The target was an S24 family peptidase from Alphaproteobacteria.

Target sequence: MHNADIRQRLDRMIRDRGSDYASLSRIIGRNPAYIQQFIKRGVPRRLSELDRKRLAQHFGIPESQLGAPESAPARPPAESLLPSSISYPSPQSALAIPFLDVGASAGDGTDPDSEKHTAALLFEPRYARTLASANPTALSAITVTGDSMFPTLSDGDQIIVDTADSARLRDGIYVIRVDGALLVKRLSLHPATRRLSIRSDNSSYPSYDNVDPADVEIIGRVRWVGRTLT

Starting nanobody, numbered sequentially along the chain: QVQLVESGGALVQPGGSLRLSCAASGFIVRPRPMRWYRQAPGKEREWVATIERGGGLTAYEDSVKGRFTISRDDARNTVYLQMNSLKPEDTAVYYCAKRYFSLRTGESSTSWGQGTQVTVSS

Folding the sequences together gives this model.
């Protein structure tokens, strides 16, 4: 395979994935300019074996597409993509954070805790642990509906809620249940009276002060938001 | 919909004991405070005990402290009131209750059960 063809192929794969050169360089353990210099300036003239392996692994392609000598394997060496030097978490090593409301209205209510779970957010376990006050198994995901927390949260945002973080109330954004519905609100405690303020970040919505915190069903504290940008 | 059903009320002698139960349906007890109230004949309904979410914190009206114990069994979605050293002045209808704040009204309200009669005869 000609070196110019390899550079062209790599550049196309970067564009198709929405990556940038600097990010890709850091992923393979090189300085941020490395991939750009290879593609645009032809330096180095060839990828090292290690760099080729790391790039092929990142893109999920055979090394032969990046200029490796092709052996005659009876089957693809996909399992040789298991890393010796660079590893990406597999789905089996990820922590799944299930959506809280999936199956919550599943009919007769005989087993609301035994939900149909067809969706979850998958996180690297060390990162998921930074979101939890205690155990990441207490984390749940919710899709935000409505605009009452705009601009902090938008309709369609995904949030992660720590359901173990409800016993000792602190200032923050919480999921609460009110009038049978789950709502996202900003809660704060008055330092002297210990009375609760319930606020929407959207000023078009009412706020409530001097609320007894014991009268509010607190589901958990919001620790993370993910948003698809348009 | 939401129901609270009290049971265990009976006629007992002074110094006796009773255990009241409150079975909840249509909502989960665990994430919320639960309360007992009582209403003696000719009197207003009065607060007796509260158990907070998480189950470790309890509070009692002064006249029942040390005699009454509120508890809950989250697996059975049930709240209990253990009443010891009963006195004639404990005679009342006992109600299980939950309080809730409503965004619709901007106020707290109370959901009540049907009540269970406790009579302590002298």
């Amino acid at each position: 395979m000609h070196n110019a063809d390899i550079r062209q192929r790599l550049d196309r794969m970067i564009r198709d994935r929405g990556s940038d050169y600097a990010s890709l360089s850091r992923i393979i353990g090189r300085n941020p300019a490395y991939i750009q210099q290879f593609i645009k300036r032809g330096v180095p003239r060839r990828l090292s074996e290690l760099d080729r392996k790391r790039l092929a692994q990142h893109f999920g392609i055979p090394e032969s597409q990046l200029g490796a000598p092709e052996s005659a394997p009876a089957r693809p060496p996909a399992e040789s993509l298991l890393p010796s030097s660079i590893s990406y978490p597999s789905p089996q090593s990820a922590l799944a954070i299930p959506f809280l409301d999936v199956g919550a209205s599943a009919g007769d209510g005989t087993d609301p805790d035994s939900e149909k779970h067809t969706a979850a957010l998958l996180f690297e376990p060390r990162y998921a642990r930074t979101l939890a006050s205690a155990n990441p198994t207490a984390l749940s995901a919710i899709t935000v509906t409505g605009d009452s927390m705009f601009p902090t949260l938008s309709d369609g945002d995904q949030i992660i809620v720590d359901t173990a973080d409800s016993a000792r109330l602190r200032d923050g954004i919480y999921v609460i249940r009110v009038d049978g519905a789950l709502l996202v609100k900003r809660l704060s405690l008055h330092p002297a009276t210990r009375r609760l303020s319930i606020r929407s970040d959207n000023s078009s919505y009412p706020s409530y002060d001097n609320v007894d915190p014991a009268d509010v069903e607190i589901i958990g504290r919001v620790r993370w938001v993910g948003r698809t940008l348009t | 919909q939401v129901q609270l059903v009290e049971s265990g009320g009976a006629l007992v002698q002074p110094g006796g004991s009773l255990r009241l139960s409150c079975a909840a349906s249509g909502f989960i007890v665990r994430p919320r405070p639960m309360r007992w109230y009582r209403q003696a004949p000719g009197k207003e309904r009065e607060w007796v005990a509260t158990i907070e979410r998480g189950g470790g914190l309890t509070a009692y009206e002064d006249s029942v402290k040390g005699r009454f114990t509120i508890s809950r069994d989250d697996a059975r979605n049930t709240v209990y009131l253990q009443m010891n050293s009963l006195k004639p002045e404990d005679t009342a209808v006992y109600y299980c209750a939950k309080r809730y704040f409503s965004l619709r009204t901007g106020e707290s309200s109370t959901s009540w059960g049907q009540g269970t009669q406790v009579t302590v005869s002298s």

All structures and binding outcomes described here were computed, not measured.

## Position 101

Judged against the starting design, the F101M mutant's predicted hold on the target was looser. F101, in the binder's CDR3, had packed against target I198, Y208, V211 and D215, with a backbone-to-backbone hydrogen bond to D215. The mutant could not be placed reliably, so its contacts were unknown. A rigid aromatic ring probably filled this largely hydrophobic patch better than a flexible methionine could, and F101 stayed.

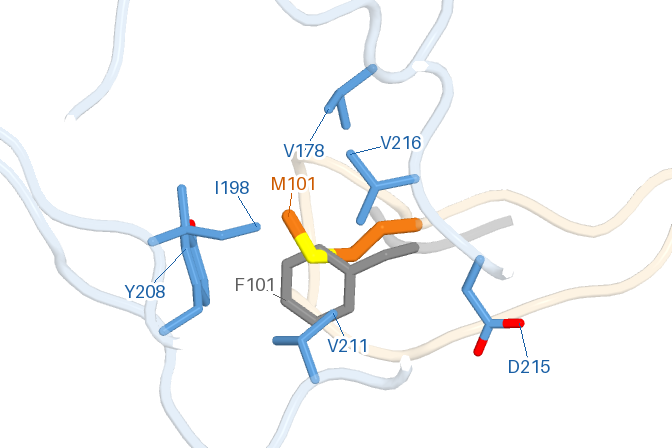
F101M, with the old side chain in gray, the new one in orange, and target I198, Y208, V211, D215 and their neighbors in blue. Each close-up shows one of several predicted models, with close polar atoms joined by dashes; the text goes by what most predictions agree on, which may be fewer bonds.

## Position 102

Per the model, binding after S102P moved sharply downward from the running best. Serine at this CDR3 position had only grazed target V178 and D179, and the mutant gave no trustworthy pose. Such light contacts did not explain so large a loss. Proline restricts the backbone and removes its amide hydrogen, so it may have distorted the loop between binder F101 and L103. The serine was retained.

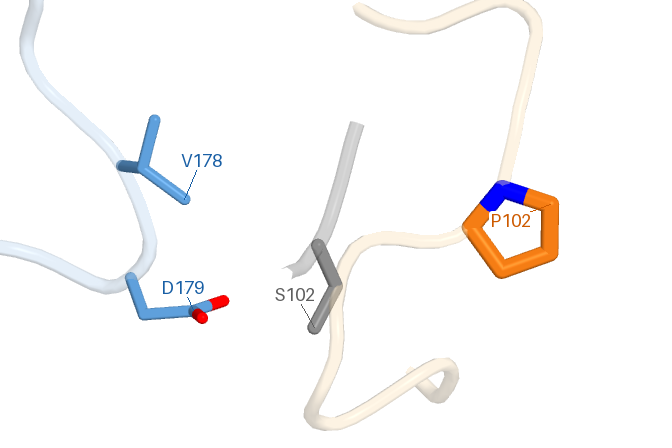
S102P near target V178 and D179, with the mutant laid onto the earlier design's pose.

## Position 31

Given P31L, the mutant was expected to far surpass the running best in binding the target. The CDR1 proline had made only glancing contact with target I218, whereas leucine packed against target E217 and the strand residue I219. Nearby, binder I28 gained a backbone hydrogen bond to E217, while binder R32 lost its salt bridge to E217 and settled against target D215.

Leucine's longer hydrophobic reach probably suited I219, and removing proline may also have let the loop sit more favorably. P31L was carried forward.

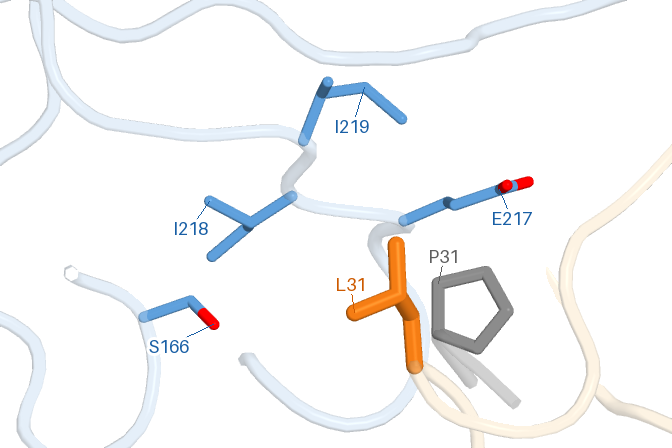
P31L with target S166, E217, I218 and I219.

## Position 103: glycine

The L103G mutant was one to drop, predicted to bind far worse than the running best. L103, in CDR3, had rested against target V178 and Y208 and made a backbone hydrogen bond to Y208. No dependable pose emerged with glycine. Removing the side chain presumably gave up that hydrophobic packing, and the added flexibility may have made the loop harder to hold in shape.

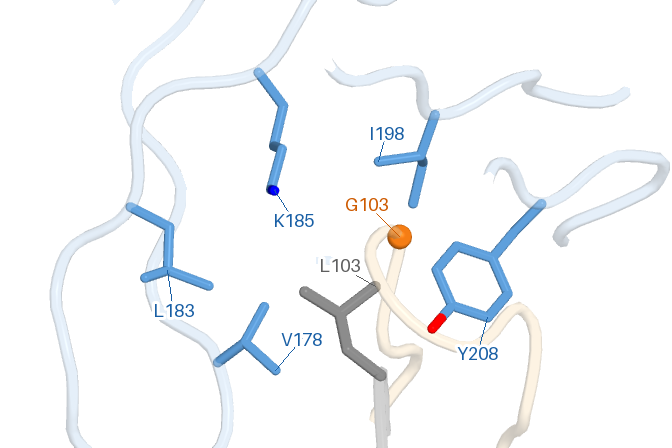
L103G, laid onto the earlier design's pose, with target V178, L183, K185, I198 and Y208.

## Position 104: lysine

Computed affinity after R104K stood about level with that of the running best. The CDR3 arginine had only brushed target D179, while lysine packed against it and formed a backbone hydrogen bond to it. The change preserved a positive charge beside an acidic residue, but the closer contact brought no evident benefit, so R104 remained.

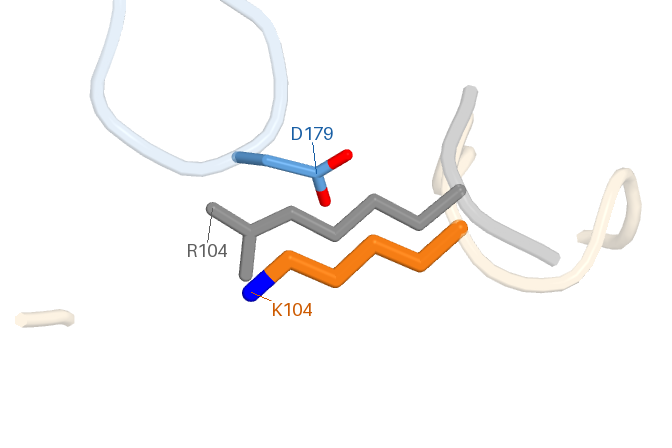
R104K beside target D179.

## Position 27

With F27K, the modelled grip on the target loosened relative to the running best. F27, in CDR1, had been in marginal contact with target E217, and lysine found no stable partner despite that acidic neighbor. Binder I28 lost its backbone hydrogen bond to E217 and binder R32 its packing against target D215, although binder L103 picked up target L183.

These indirect effects suggested that the phenylalanine helped shape CDR1, supporting the contacts of other residues. The change was set aside.

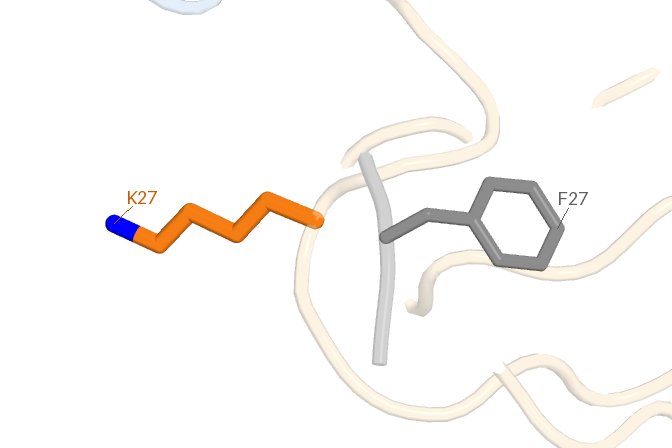
F27K, with the old binder laid onto the new pose and no target residue close enough to be drawn.

## Position 108: arginine

Against the running best, the S108R mutant's predicted hold was much looser. S108, in CDR3, had both hydrogen-bonded to and packed against target D215, a helical residue that arginine scarcely contacted. Binder R99 gained a salt bridge to target D212 and packing against D215, while contact with target I198 passed from binder F101 to L103.

An opposite charge was evidently not enough to engage D215. The arginine was probably too long for a place where a small hydroxyl fitted, and serine was kept.

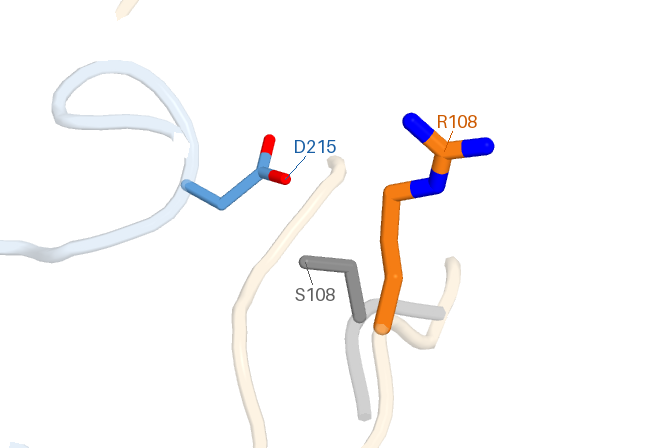
R108 replacing the binder's serine (S108R) beside target D215.

## Position 104: serine

In the model, binding after R104S moved neither clearly up nor down from the running best. Serine, like arginine, made only slight contact with target D179. Taken with the lysine result, this suggested that neither length nor positive charge mattered much at this CDR3 position. The change was not adopted.

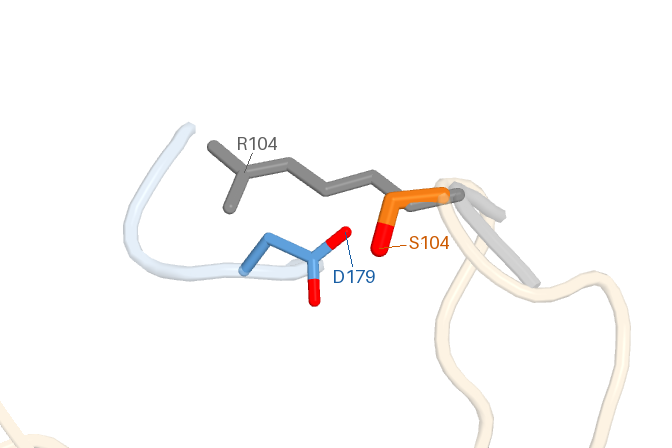
R104S beside target D179.

## Position 103: methionine

With L103M, the mutant was expected to bind the target better than the running best. Methionine preserved leucine's packing against target V178 and Y208 and the backbone hydrogen bond to Y208. It also reached the target strand residues L183 and I198 and added a backbone hydrogen bond to target D179.

A longer, unbranched side chain seemed to extend further across this hydrophobic surface, which also fitted the loss seen with glycine. L103M joined P31L in the running best.

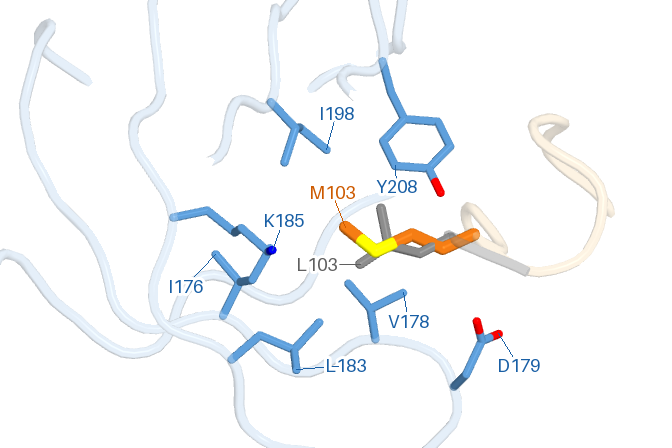
L103M among target I176, V178, D179, L183, K185, I198 and Y208.

## Position 108: threonine

The S108T mutant was dropped, with weaker predicted binding than the running best. Threonine kept both the hydrogen bond and the packing that serine had made with target D215, and binder R99 gained packing against that same residue. The contacts therefore did not account for the loss. One possibility was that threonine's extra methyl group, branching close to the backbone, strained the local fit.

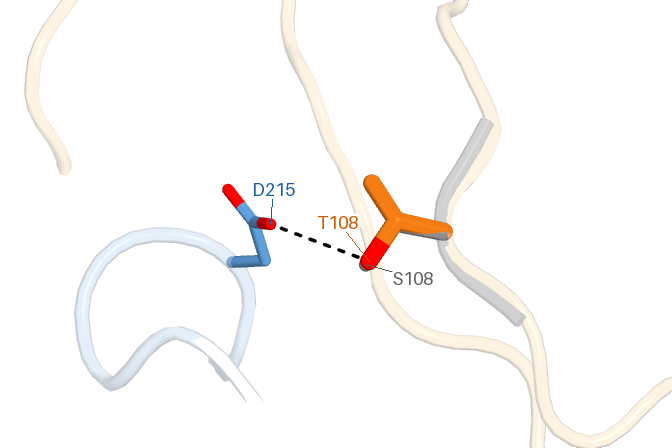
S108T beside target D215.

## Position 100

Predicted affinity after Y100F was roughly level with that of the running best. Both tyrosine and phenylalanine at this CDR3 position merely skimmed target D215. The tyrosine hydroxyl appeared dispensable, though the need for the ring itself went untested. Y100 stayed.

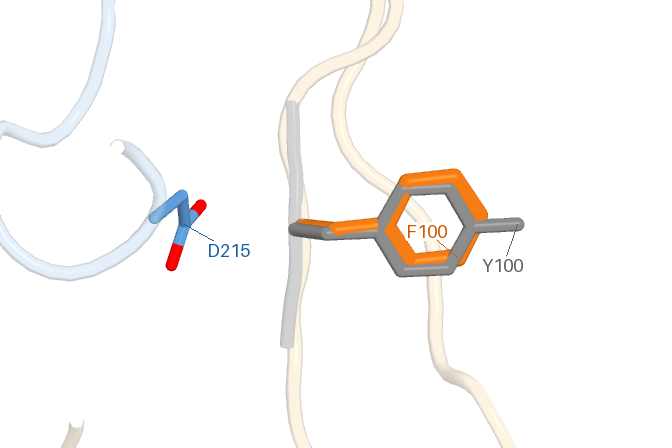
Y100F near target D215.

## Position 32

With R32N, the modelled grip on the target tightened greatly. In the running best, this CDR1 arginine had hydrogen-bonded to the backbone of target A214 and V216 and lain against D215 and E217. Asparagine concentrated on E217, hydrogen-bonding to it and packing against it. Meanwhile binder R53, in CDR2, gained hydrogen bonds to the backbone of target P213 and V216, contacts it had also made in the starting design.

The two arginines may have competed for the same stretch of target backbone, with the shorter, neutral asparagine leaving room for R53. R32N was carried forward alongside P31L/L103M.

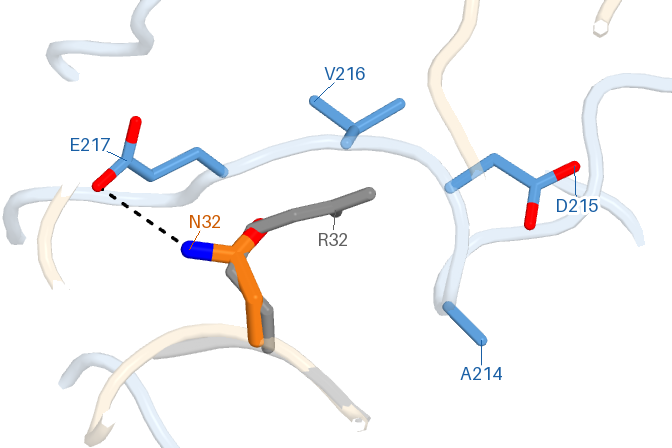
R32N with target A214, D215, V216 and E217.

## Position 108: tyrosine

Given S108Y, the mutant was expected to fall short of the running best in binding. Tyrosine gave up serine's hydrogen bond to target D215, bonding instead to target R195 and the backbone of D212 while packing against D212 and D215. The binder shifted on the target, its R99 gaining packing against D215 and its F101 losing target I198.

The new contacts apparently did not repay the cost of accommodating a bulky ring. As with arginine here, a larger side chain coincided with poorer packing by F101. Serine was retained.

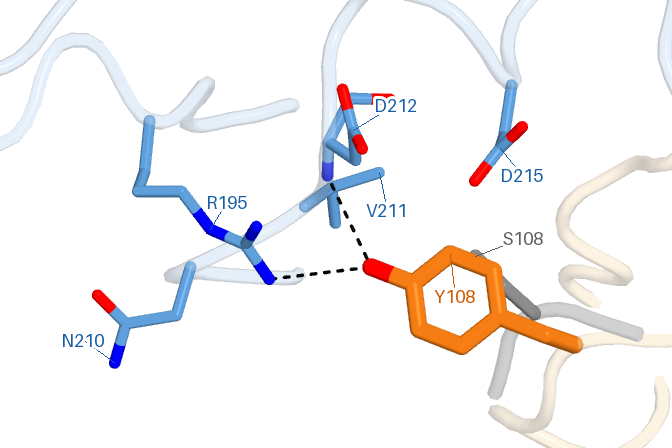
S108Y with target R195, N210, V211, D212 and D215.

## Position 33

The P33Y mutant showed no real gain or loss in predicted binding against the running best. Tyrosine sat against the target's helical A214, as the CDR1 proline had, while binder F101 lost its packing against target D215. The larger ring found no additional partner, which may explain why it offered no advantage. P33 stayed.

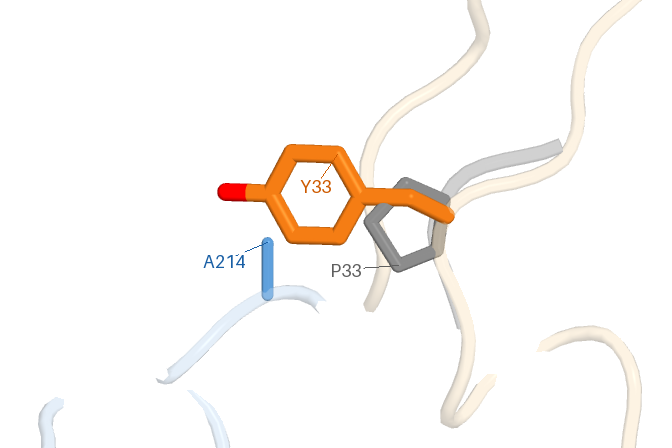
P33Y beside target A214.

## The resulting design and the target's preferences

The best design overall was P31L/R32N/L103M, predicted to bind far better than the start and with a confidently modelled interface.

Final sequence: QVQLVESGGALVQPGGSLRLSCAASGFIVRLNPMRWYRQAPGKEREWVATIERGGGLTAYEDSVKGRFTISRDDARNTVYLQMNSLKPEDTAVYYCAKRYFSMRTGESSTSWGQGTQVTVSS

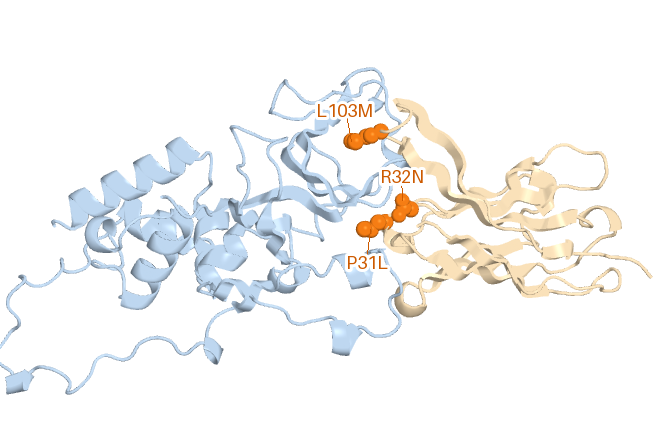
The whole final complex, with the target in pale blue, the binder in pale orange and the side chains changed by P31L/R32N/L103M as orange spheres.

The predictions favored a CDR3 that covered the target's hydrophobic surface. That meant an aromatic ring at binder position 101, against target I198, Y208 and V211, and a long, flexible nonpolar side chain at 103, which in the final complex lay against target V178, L183, K185 and Y208. In CDR1, they favored hydrophobic leucine at 31, reaching target I219, and compact, polar asparagine at 32, bonding to target E217.

Binder R53 held the target backbone at P213 and V216, while target D215 was engaged by a salt bridge from binder R99, the backbone of F101 and the hydroxyl of S108. Serine was preferred at 108 over every replacement tried, even threonine.

Binder positions 33, 100 and 104 tolerated the changes tested without benefit. The predictions argued against methionine at 101, proline at 102, glycine at 103, added bulk at 108, and lysine in place of F27, even though that ring hardly met the target.